Q: A tryptophan stands among the leucines and isoleucines of a helical patch on the kinase ULK2, our target. What meets that patch in the starting design, an 83-residue minibinder?

The target sequence: MEVVGDFEYSKRDLVGHGAFAVVFRGRHRQKTDWEVAIKSINKKNLSKSQILLGKEIKILKELQHENIVALYDVQELPNSVFLVMEYCNGGDLADYLQAKGTLSEDTIRVFLHQIAAAMWILHSKGIIRRDLKPQNILLSYANHRKSTGSDIRIKIGVIYVKCE

The starting binder: MTEEEEIERKIDELEDEFWEVFPEIIEDITSINNKELTREVYDVFQLFWRASEEENEEELEEALRILREIFRRVLEEARREEQ

Computed backbone of the complex, before any changes:
Amino acid sequence: MEVVGDFEYSKRDLVGHGAFAVVFRGRHRQKTDWEVAIKSINKKNLSKSQILLGKEIKILKELQHENIVALYDVQELPNSVFLVMEYCNGGDLADYLQAKGTLSEDTIRVFLHQIAAAMWILHSKGIIRRDLKPQNILLSYANHRKSTGSDIRIKIGVIYVKCE
Amino acid sequence: MTEEEEIERKIDELEDEFWEVFPEIIEDITSINNKELTREVYDVFQLFWRASEEENEEELEEALRILREIFRRVLEEARREEQ
Repeated sequence: MEVVGDFEYSKRDLVGHGAFAVVFRGRHRQKTDWEVAIKSINKKNLSKSQILLGKEIKILKELQHENIVALYDVQELPNSVFLVMEYCNGGDLADYLQAKGTLSEDTIRVFLHQIAAAMWILHSKGIIRRDLKPQNILLSYANHRKSTGSDIRIKIGVIYVKCE
Repeated sequence: MTEEEEIERKIDELEDEFWEVFPEIIEDITSINNKELTREVYDVFQLFWRASEEENEEELEEALRILREIFRRVLEEARREEQ
């Protein structure tokens, strides 16, 4: 088990990776039912992104919204930055769309409403989403035992703020 | 400014305009209960997503053109419902 502050993860619990980050499913060390996502960012690849990531962290710590992934903790190590975030148990929208194919009008309405709500608040805070893709939109089911279309919560992940 | 930087600036501007207008459409469309318009909004959103992912300026401009037309129709329909 790897330790990040009050949280822990196993390297076997890899749930995603990108150009300069790796994401694990983790948990709180004492409240073991509390699942989290732990994003490990390699500082070596952060020169331009460090400015954007810093502003993103500040905004996310102040922002609480049901359609935006919550940020719980940030731990900086010599070569890495760890973000401890809300775990979304439904995967991403891209996988959902690929699996479902055609969406019903009711599902479309629910998804559009939640996406618009998230984007409105981000825009009002000066966050410009250059690249809002289905892969960056996460899903969370309100009931862990049930997985129905009407109970899906859209969660927008970590967002890079454009510097001026 | 390089040519690449100018193209990125134009794409950013198009995306910013889309996100400025899109939430207003969604706010209004929930009050008018029009399934056809709802489907059209979803379709233009998908076009925007693809165009943004591909950094395709022409498709972004087309998505905005469609979005503005949808917005006009949503505003017109919402005004009728207010009666």

A: The binder's first two helices do. On the first, Pro23 rests against that tryptophan, the target's Trp120, with Trp19, Phe22 and Ile26 along the same face. The second presents Tyr42, Phe45 and Trp49. All structures and outcomes here are computed, so each verdict reflects a prediction and no laboratory measurement. Every mutation is in the binder, and residues numbered above 83 belong to the target.

Q: What happens with phenylalanine 22 to lysine and arginine 39 to proline?

A: Predicted affinity decreases, and the start remains the running best. Phe22 lay against the target's Leu112 and Ala116, while Arg39 hydrogen-bonded to the Leu103 backbone. The variant has no reliable placement on the target. A charge on a greasy surface and a proline within a helix are both plausible causes.

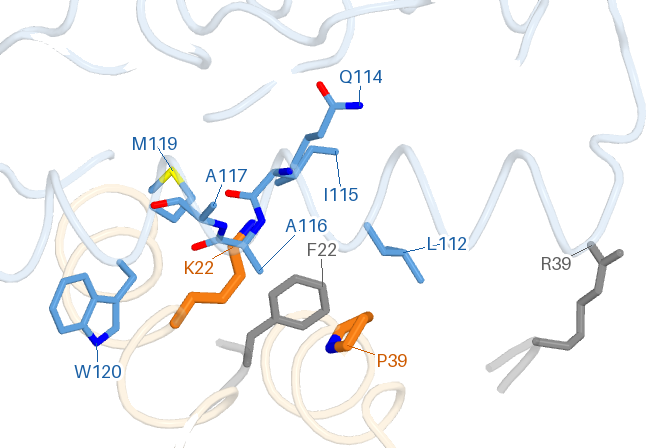
Phenylalanine 22 to lysine and arginine 39 to proline, overlaid on the earlier pose near Leu112 and Ala116, with old side chains gray, new ones orange and target residues blue. Each close-up shows one of several predicted models, with close polar atoms joined by dashes; some don't hold up in repeat predictions, and the text doesn't count them.

Q: And tryptophan 49 to methionine?

A: This is predicted to boost binding and becomes the running best. Tryptophan touched the target's Leu93, Leu132, Pro134 and Ile137, whereas methionine lies along Lys133 and Pro134. A slim, flexible chain may suit this loop better than a rigid ring, despite touching less.

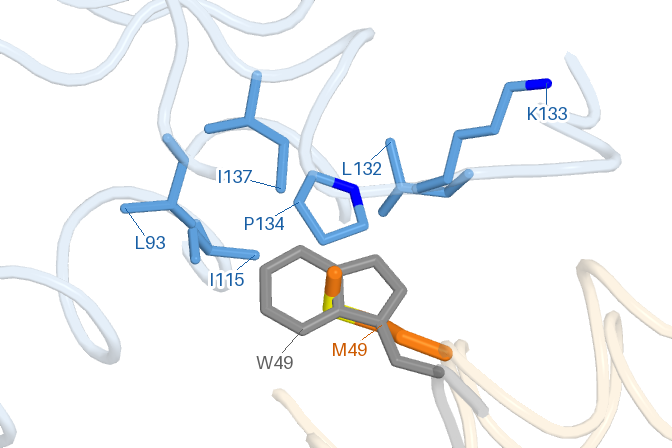
Tryptophan 49 to methionine, near Leu132, Lys133 and Pro134.

Q: The next step pairs proline 23 to arginine with threonine 38 to serine.

A: It scores below the running best and is dropped. Arg23 still meets the target's Trp120. Thr38, however, leaned on Glu105 and hydrogen-bonded to Arg109, and serine only grazes the surface. The binder's Phe45 also loses Leu112. Looser packing may be responsible, though either mutation could contribute.

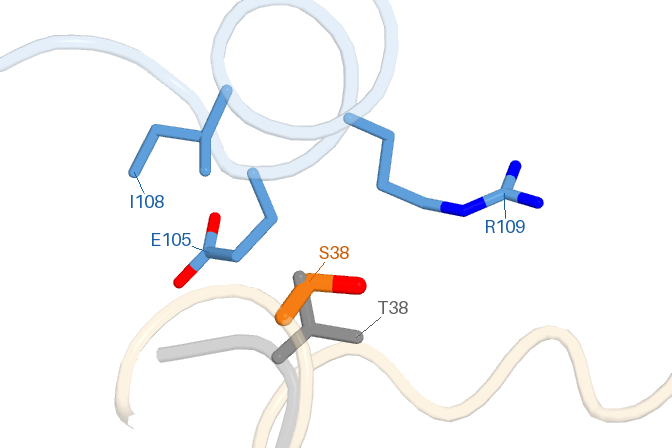
Threonine 38 to serine, near Glu105, Ile108 and Arg109.

Q: What about tyrosine 42 to histidine with serine 52 to threonine?

A: The pair is predicted to diminish binding, so it is left behind. Tyrosine spanned the target's Ile108 and Leu112, but the smaller, more polar histidine reaches only Ile108. Position 52 loses just a faint touch on Leu132, making reduced hydrophobic cover at 42 the likelier explanation.

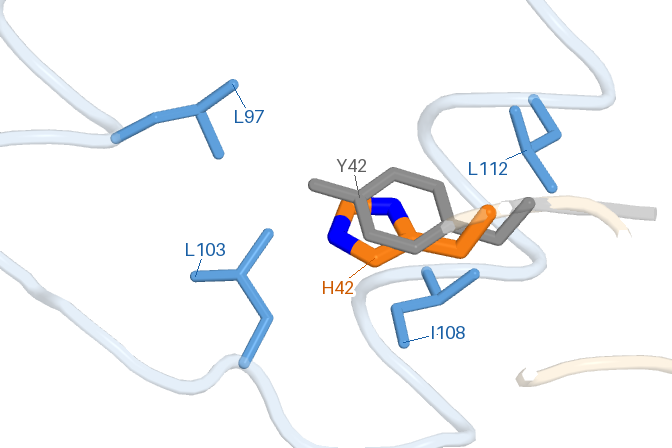
Tyrosine 42 to histidine, near Ile108 and Leu112.

Q: How do tryptophan 19 to tyrosine and threonine 30 to serine fare?

A: Predicted affinity increases greatly, and both are carried forward. Trp19 contacted the target's Ile115, Met119 and Leu132; tyrosine keeps Met119 and picks up His123. The binder's Phe18 and Phe22 also gain Met119, and Asp16 gains Ile128, while Asp12 leaves Arg130 and Phe22 leaves Leu112. Position 30 hardly meets the target either way. The smaller ring may let the helix settle around Met119, but neither mutation is tried alone.

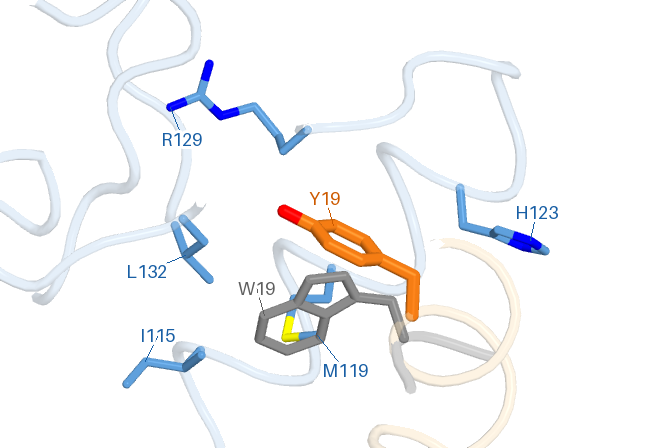
Tryptophan 19 to tyrosine, near Ile115, Met119 and His123.

Q: Then glutamate 20 to arginine with tyrosine 42 to tryptophan?

A: The variant scores above the running best and replaces it. Arg20 sits against the target's His123, as glutamate did. Trp42 keeps Ile108 and Leu112 and extends to Leu97, Leu103 and Phe111. Elsewhere, Phe22 regains Leu112 and Asp16 loses Ile128. The larger ring seems to fill a hydrophobic hollow, although arginine may share the credit.

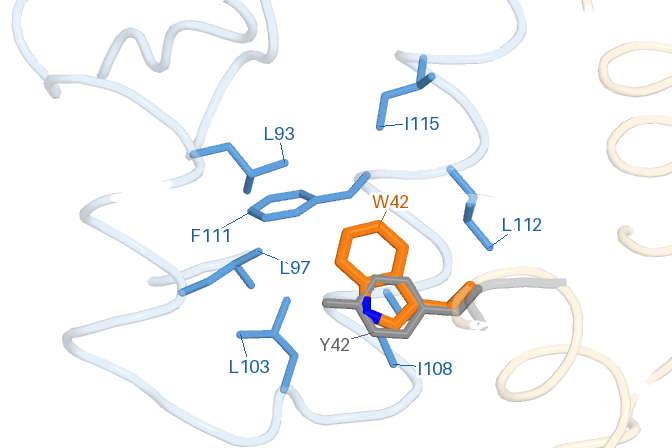
Tyrosine 42 to tryptophan, among Leu97, Leu103, Ile108, Phe111 and Leu112.

Q: What does valine 74 to alanine do?

A: Predicted affinity is essentially unchanged, and valine stays. This position is on the binder's third helix, where neither side chain has a lasting contact with the target.

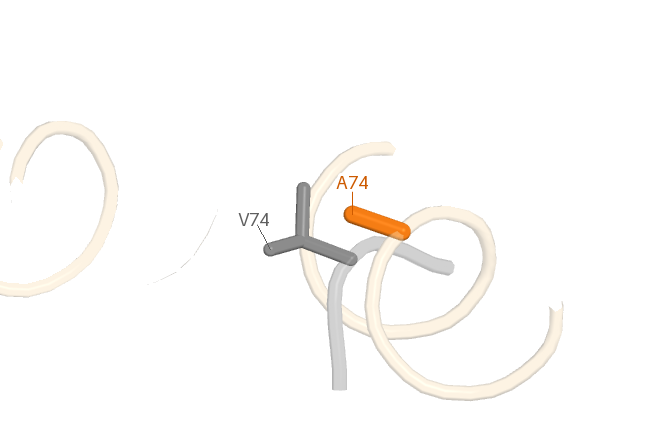
Valine 74 to alanine, with no target residue close enough to draw.

Q: And phenylalanine 22 to leucine with serine 52 to alanine?

A: Together they are predicted to diminish binding and are not kept. Phenylalanine bridged the target's Leu112, Ala116 and Met119, while leucine holds only Met119. Although Glu24 gains Trp120, Phe18 loses Met119, Tyr19 loses His123 and Met49 loses Lys133. Position 52 merely brushes the target before and after, so the missing ring is the likelier cause.

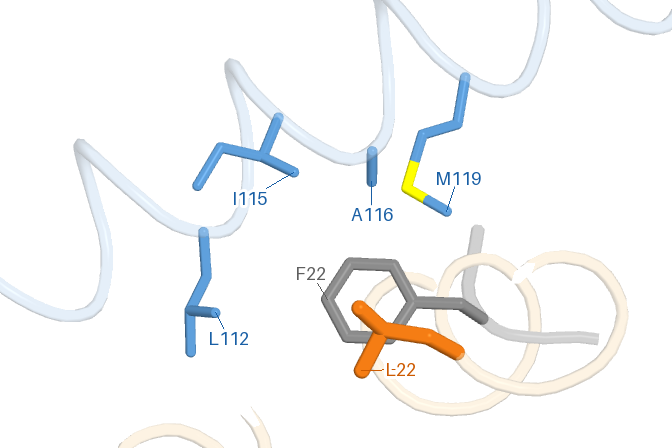
Phenylalanine 22 to leucine, near Leu112, Ala116 and Met119.

Q: What comes of threonine 2 to serine and serine 31 to glutamate?

A: They score level with the running best, which stands. Neither position, one at the start of the binder's chain and one on its first helix, engages the target steadily before or after.

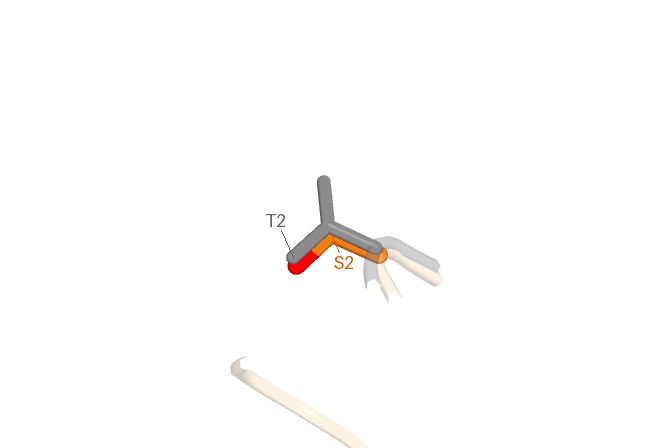
Threonine 2 to serine, with no target residue close enough to draw.

Q: How about phenylalanine 45 to glutamate with glutamine 46 to aspartate?

A: Predicted affinity decreases sharply, and both are discarded. Phe45 nestled among the target's Ile115, Leu132 and Ile137, while Gln46 only skimmed Leu97. No dependable pose emerges for the variant. Burying negative charge among hydrocarbon side chains is costly, which probably explains the drop.

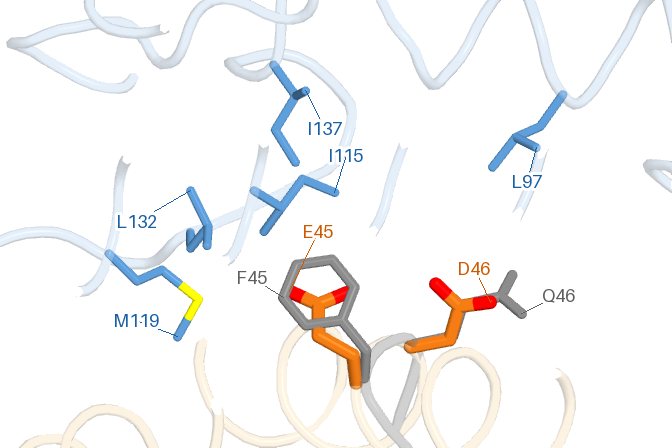
Phenylalanine 45 to glutamate and glutamine 46 to aspartate, overlaid on the earlier pose near Leu97, Ile115, Leu132 and Ile137.

Q: Take threonine 38 to isoleucine with glutamate 53 to valine.

A: Predicted affinity holds about steady, so neither is adopted. Position 38 keeps the target's Ile108 and trades Glu105 for Arg109, and the binder's Ile32 gains a backbone hydrogen bond to Arg109. Valine rests against Lys133 as glutamate did, suggesting that the charge at 53 is dispensable.

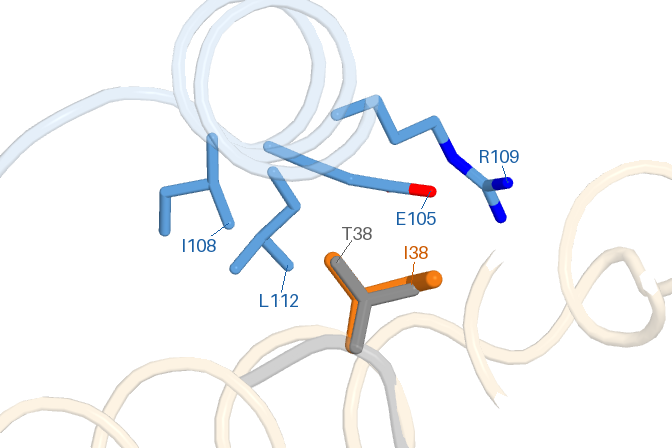
Threonine 38 to isoleucine, near Glu105, Ile108 and Arg109.

Q: What of methionine 49 to phenylalanine?

A: It scores below the running best, and methionine stays. The ring leaves the target's Lys133 and Pro134 for Met119 and Leu132. Meanwhile the binder's Phe45 loses Leu132 and Arg20 loses His123. Given the earlier result with tryptophan, an aromatic here may crowd its neighbours.

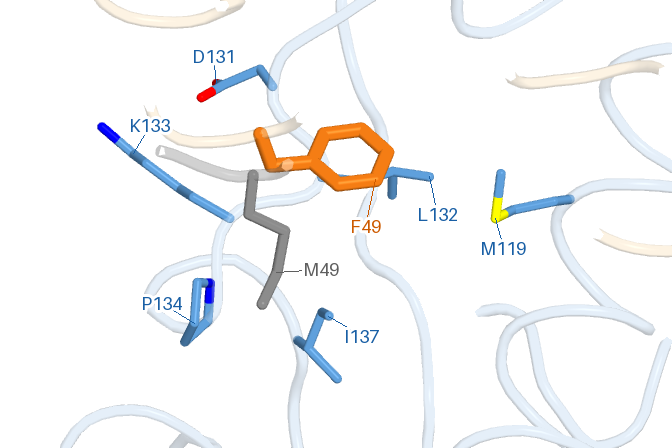
Methionine 49 to phenylalanine, near Met119, Leu132, Lys133 and Pro134.

Q: And threonine 38 to tyrosine?

A: Predicted binding is much the same, so threonine remains. Tyrosine gives up the target's Glu105 and Ile108 to reach Arg109, Leu112 and His113, hydrogen-bonding to the histidine. The new contacts may simply offset the lost ones.

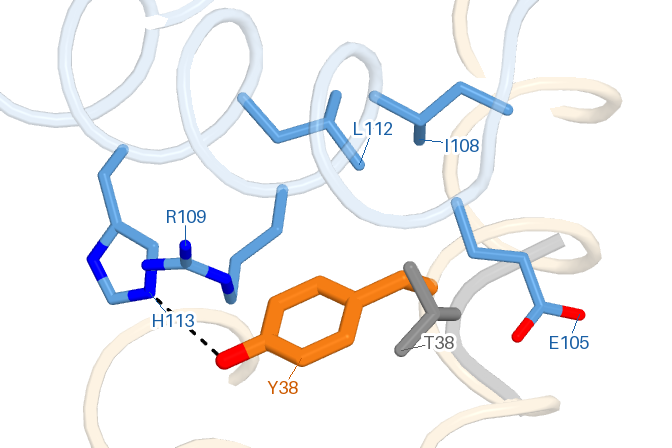
Threonine 38 to tyrosine, near Arg109, Leu112 and His113.

Q: What follows from asparagine 33 to serine with tryptophan 42 to threonine?

A: This step scores far below the running best and is set aside. Threonine scarcely reaches the target's Ile108 and Leu112, vacating the hollow that tryptophan filled. The binder's Phe22 and Val41 lose Leu112, and Arg39 loses its bond to Leu103. New hydrogen bonds, from Ile29 to Arg109 and Thr38 to Glu105, do not make up the difference. Asn33, in a loop, only brushed Arg109 and serine lets go, so the loss probably comes mostly from position 42.

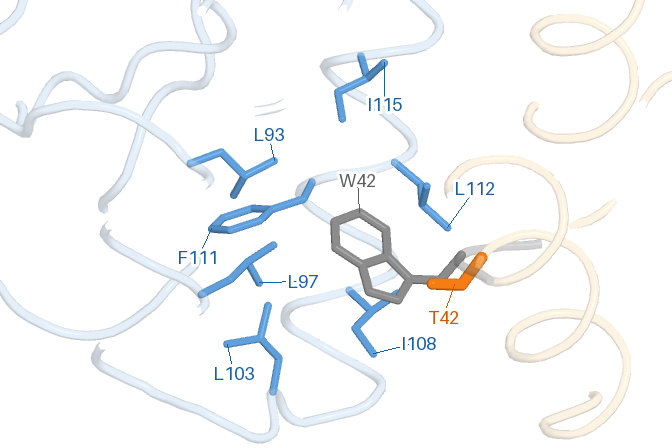
Tryptophan 42 to threonine, among Leu97, Leu103, Ile108, Phe111 and Leu112.

Q: What happens with alanine 78 to lysine?

A: It makes no appreciable difference to predicted affinity and is not retained. This third-helix position stays clear of the target with either side chain.

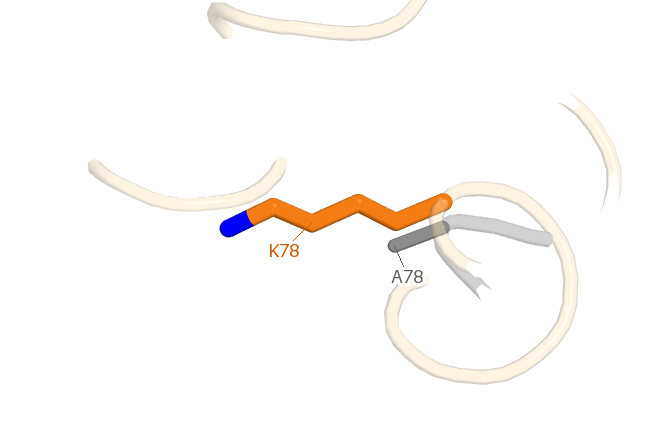
Alanine 78 to lysine, with no target residue close enough to draw.

Q: And aspartate 16 to serine with arginine 39 to methionine?

A: The pair scores on a par with the running best, which is kept. Asp16's hydrogen bond to the target's His123 disappears, as does Arg39's to the Leu103 backbone. Serine touches Ile128, methionine still lies on Ile108, and Tyr19 gains Leu122. Those hydrogen bonds appear replaceable by packing.

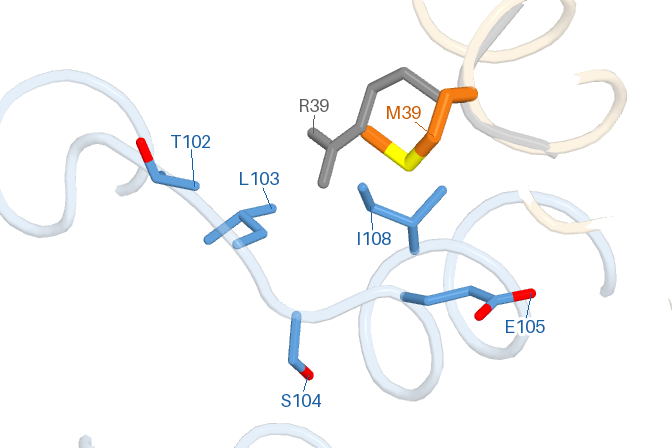
Arginine 39 to methionine, near Leu103 and Ile108.

Q: How do arginine 20 to phenylalanine and isoleucine 26 to leucine compare?

A: Predicted affinity decreases, and neither goes forward. Phe20 retains only a glancing contact with the target's His123, while Leu26 meets Leu112, His113 and Ala116 just as isoleucine did. The weakened contact at 20 or the altered branching at 26 could matter; the contacts do not settle it.

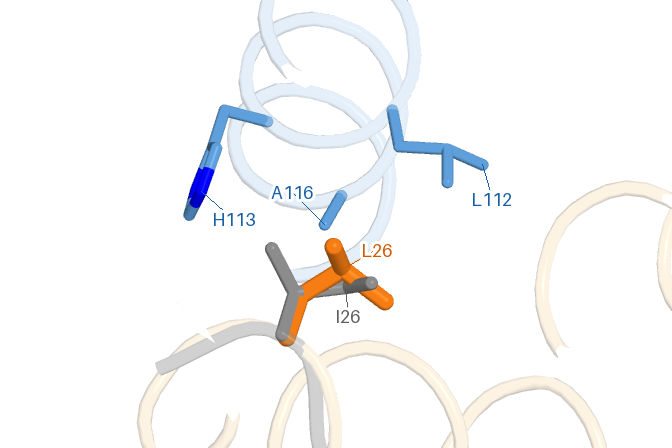
Isoleucine 26 to leucine, near Leu112, His113 and Ala116.

Q: Which design is best overall?

A: The one from step six, which scores far above the start and has a confidently predicted interface. It carries tryptophan 19 to tyrosine, glutamate 20 to arginine, threonine 30 to serine, tyrosine 42 to tryptophan and tryptophan 49 to methionine.

Its sequence: MTEEEEIERKIDELEDEFYRVFPEIIEDISSINNKELTREVWDVFQLFMRASEEENEEELEEALRILREIFRRVLEEARREEQ

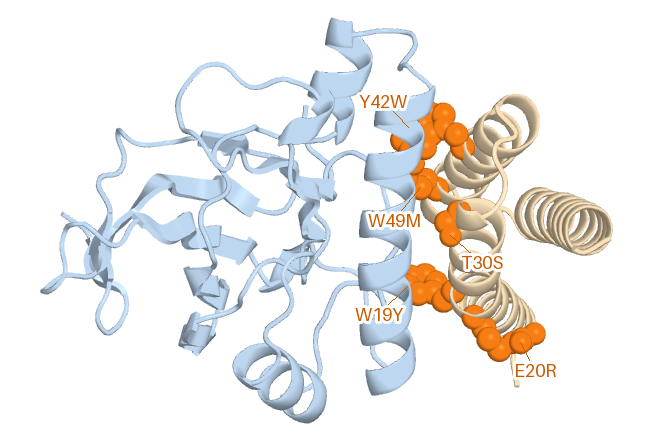
The final complex, with the target pale blue, the binder pale orange and side chains that differ from the start as orange spheres.

Q: What does this target want from a binder?

A: The predictions favor well-fitted hydrophobic packing from two helices. On the binder's second helix, that means tryptophan at 42 in the hollow between the target's Leu97 and Leu112, phenylalanine at 45 against Ile115, Leu132 and Ile137, and flexible methionine at 49 beside Lys133 and Pro134. On the first, they favor tyrosine at 19 and phenylalanine at 22 around Met119, with arginine at 20 on His123, Pro23 on Trp120 and Ile26 on Leu112 and Ala116. Apart from position 49, these preferences rest on paired mutations or on contacts alone.

Position 38 tolerates larger side chains, the polar contacts at 16, 39 and 53 look replaceable, and the third-helix mutations change little. The predictions argue against charge at 22 or 45, smaller side chains at 22 or 42, aromatic rings at 49 and, probably, proline at 39.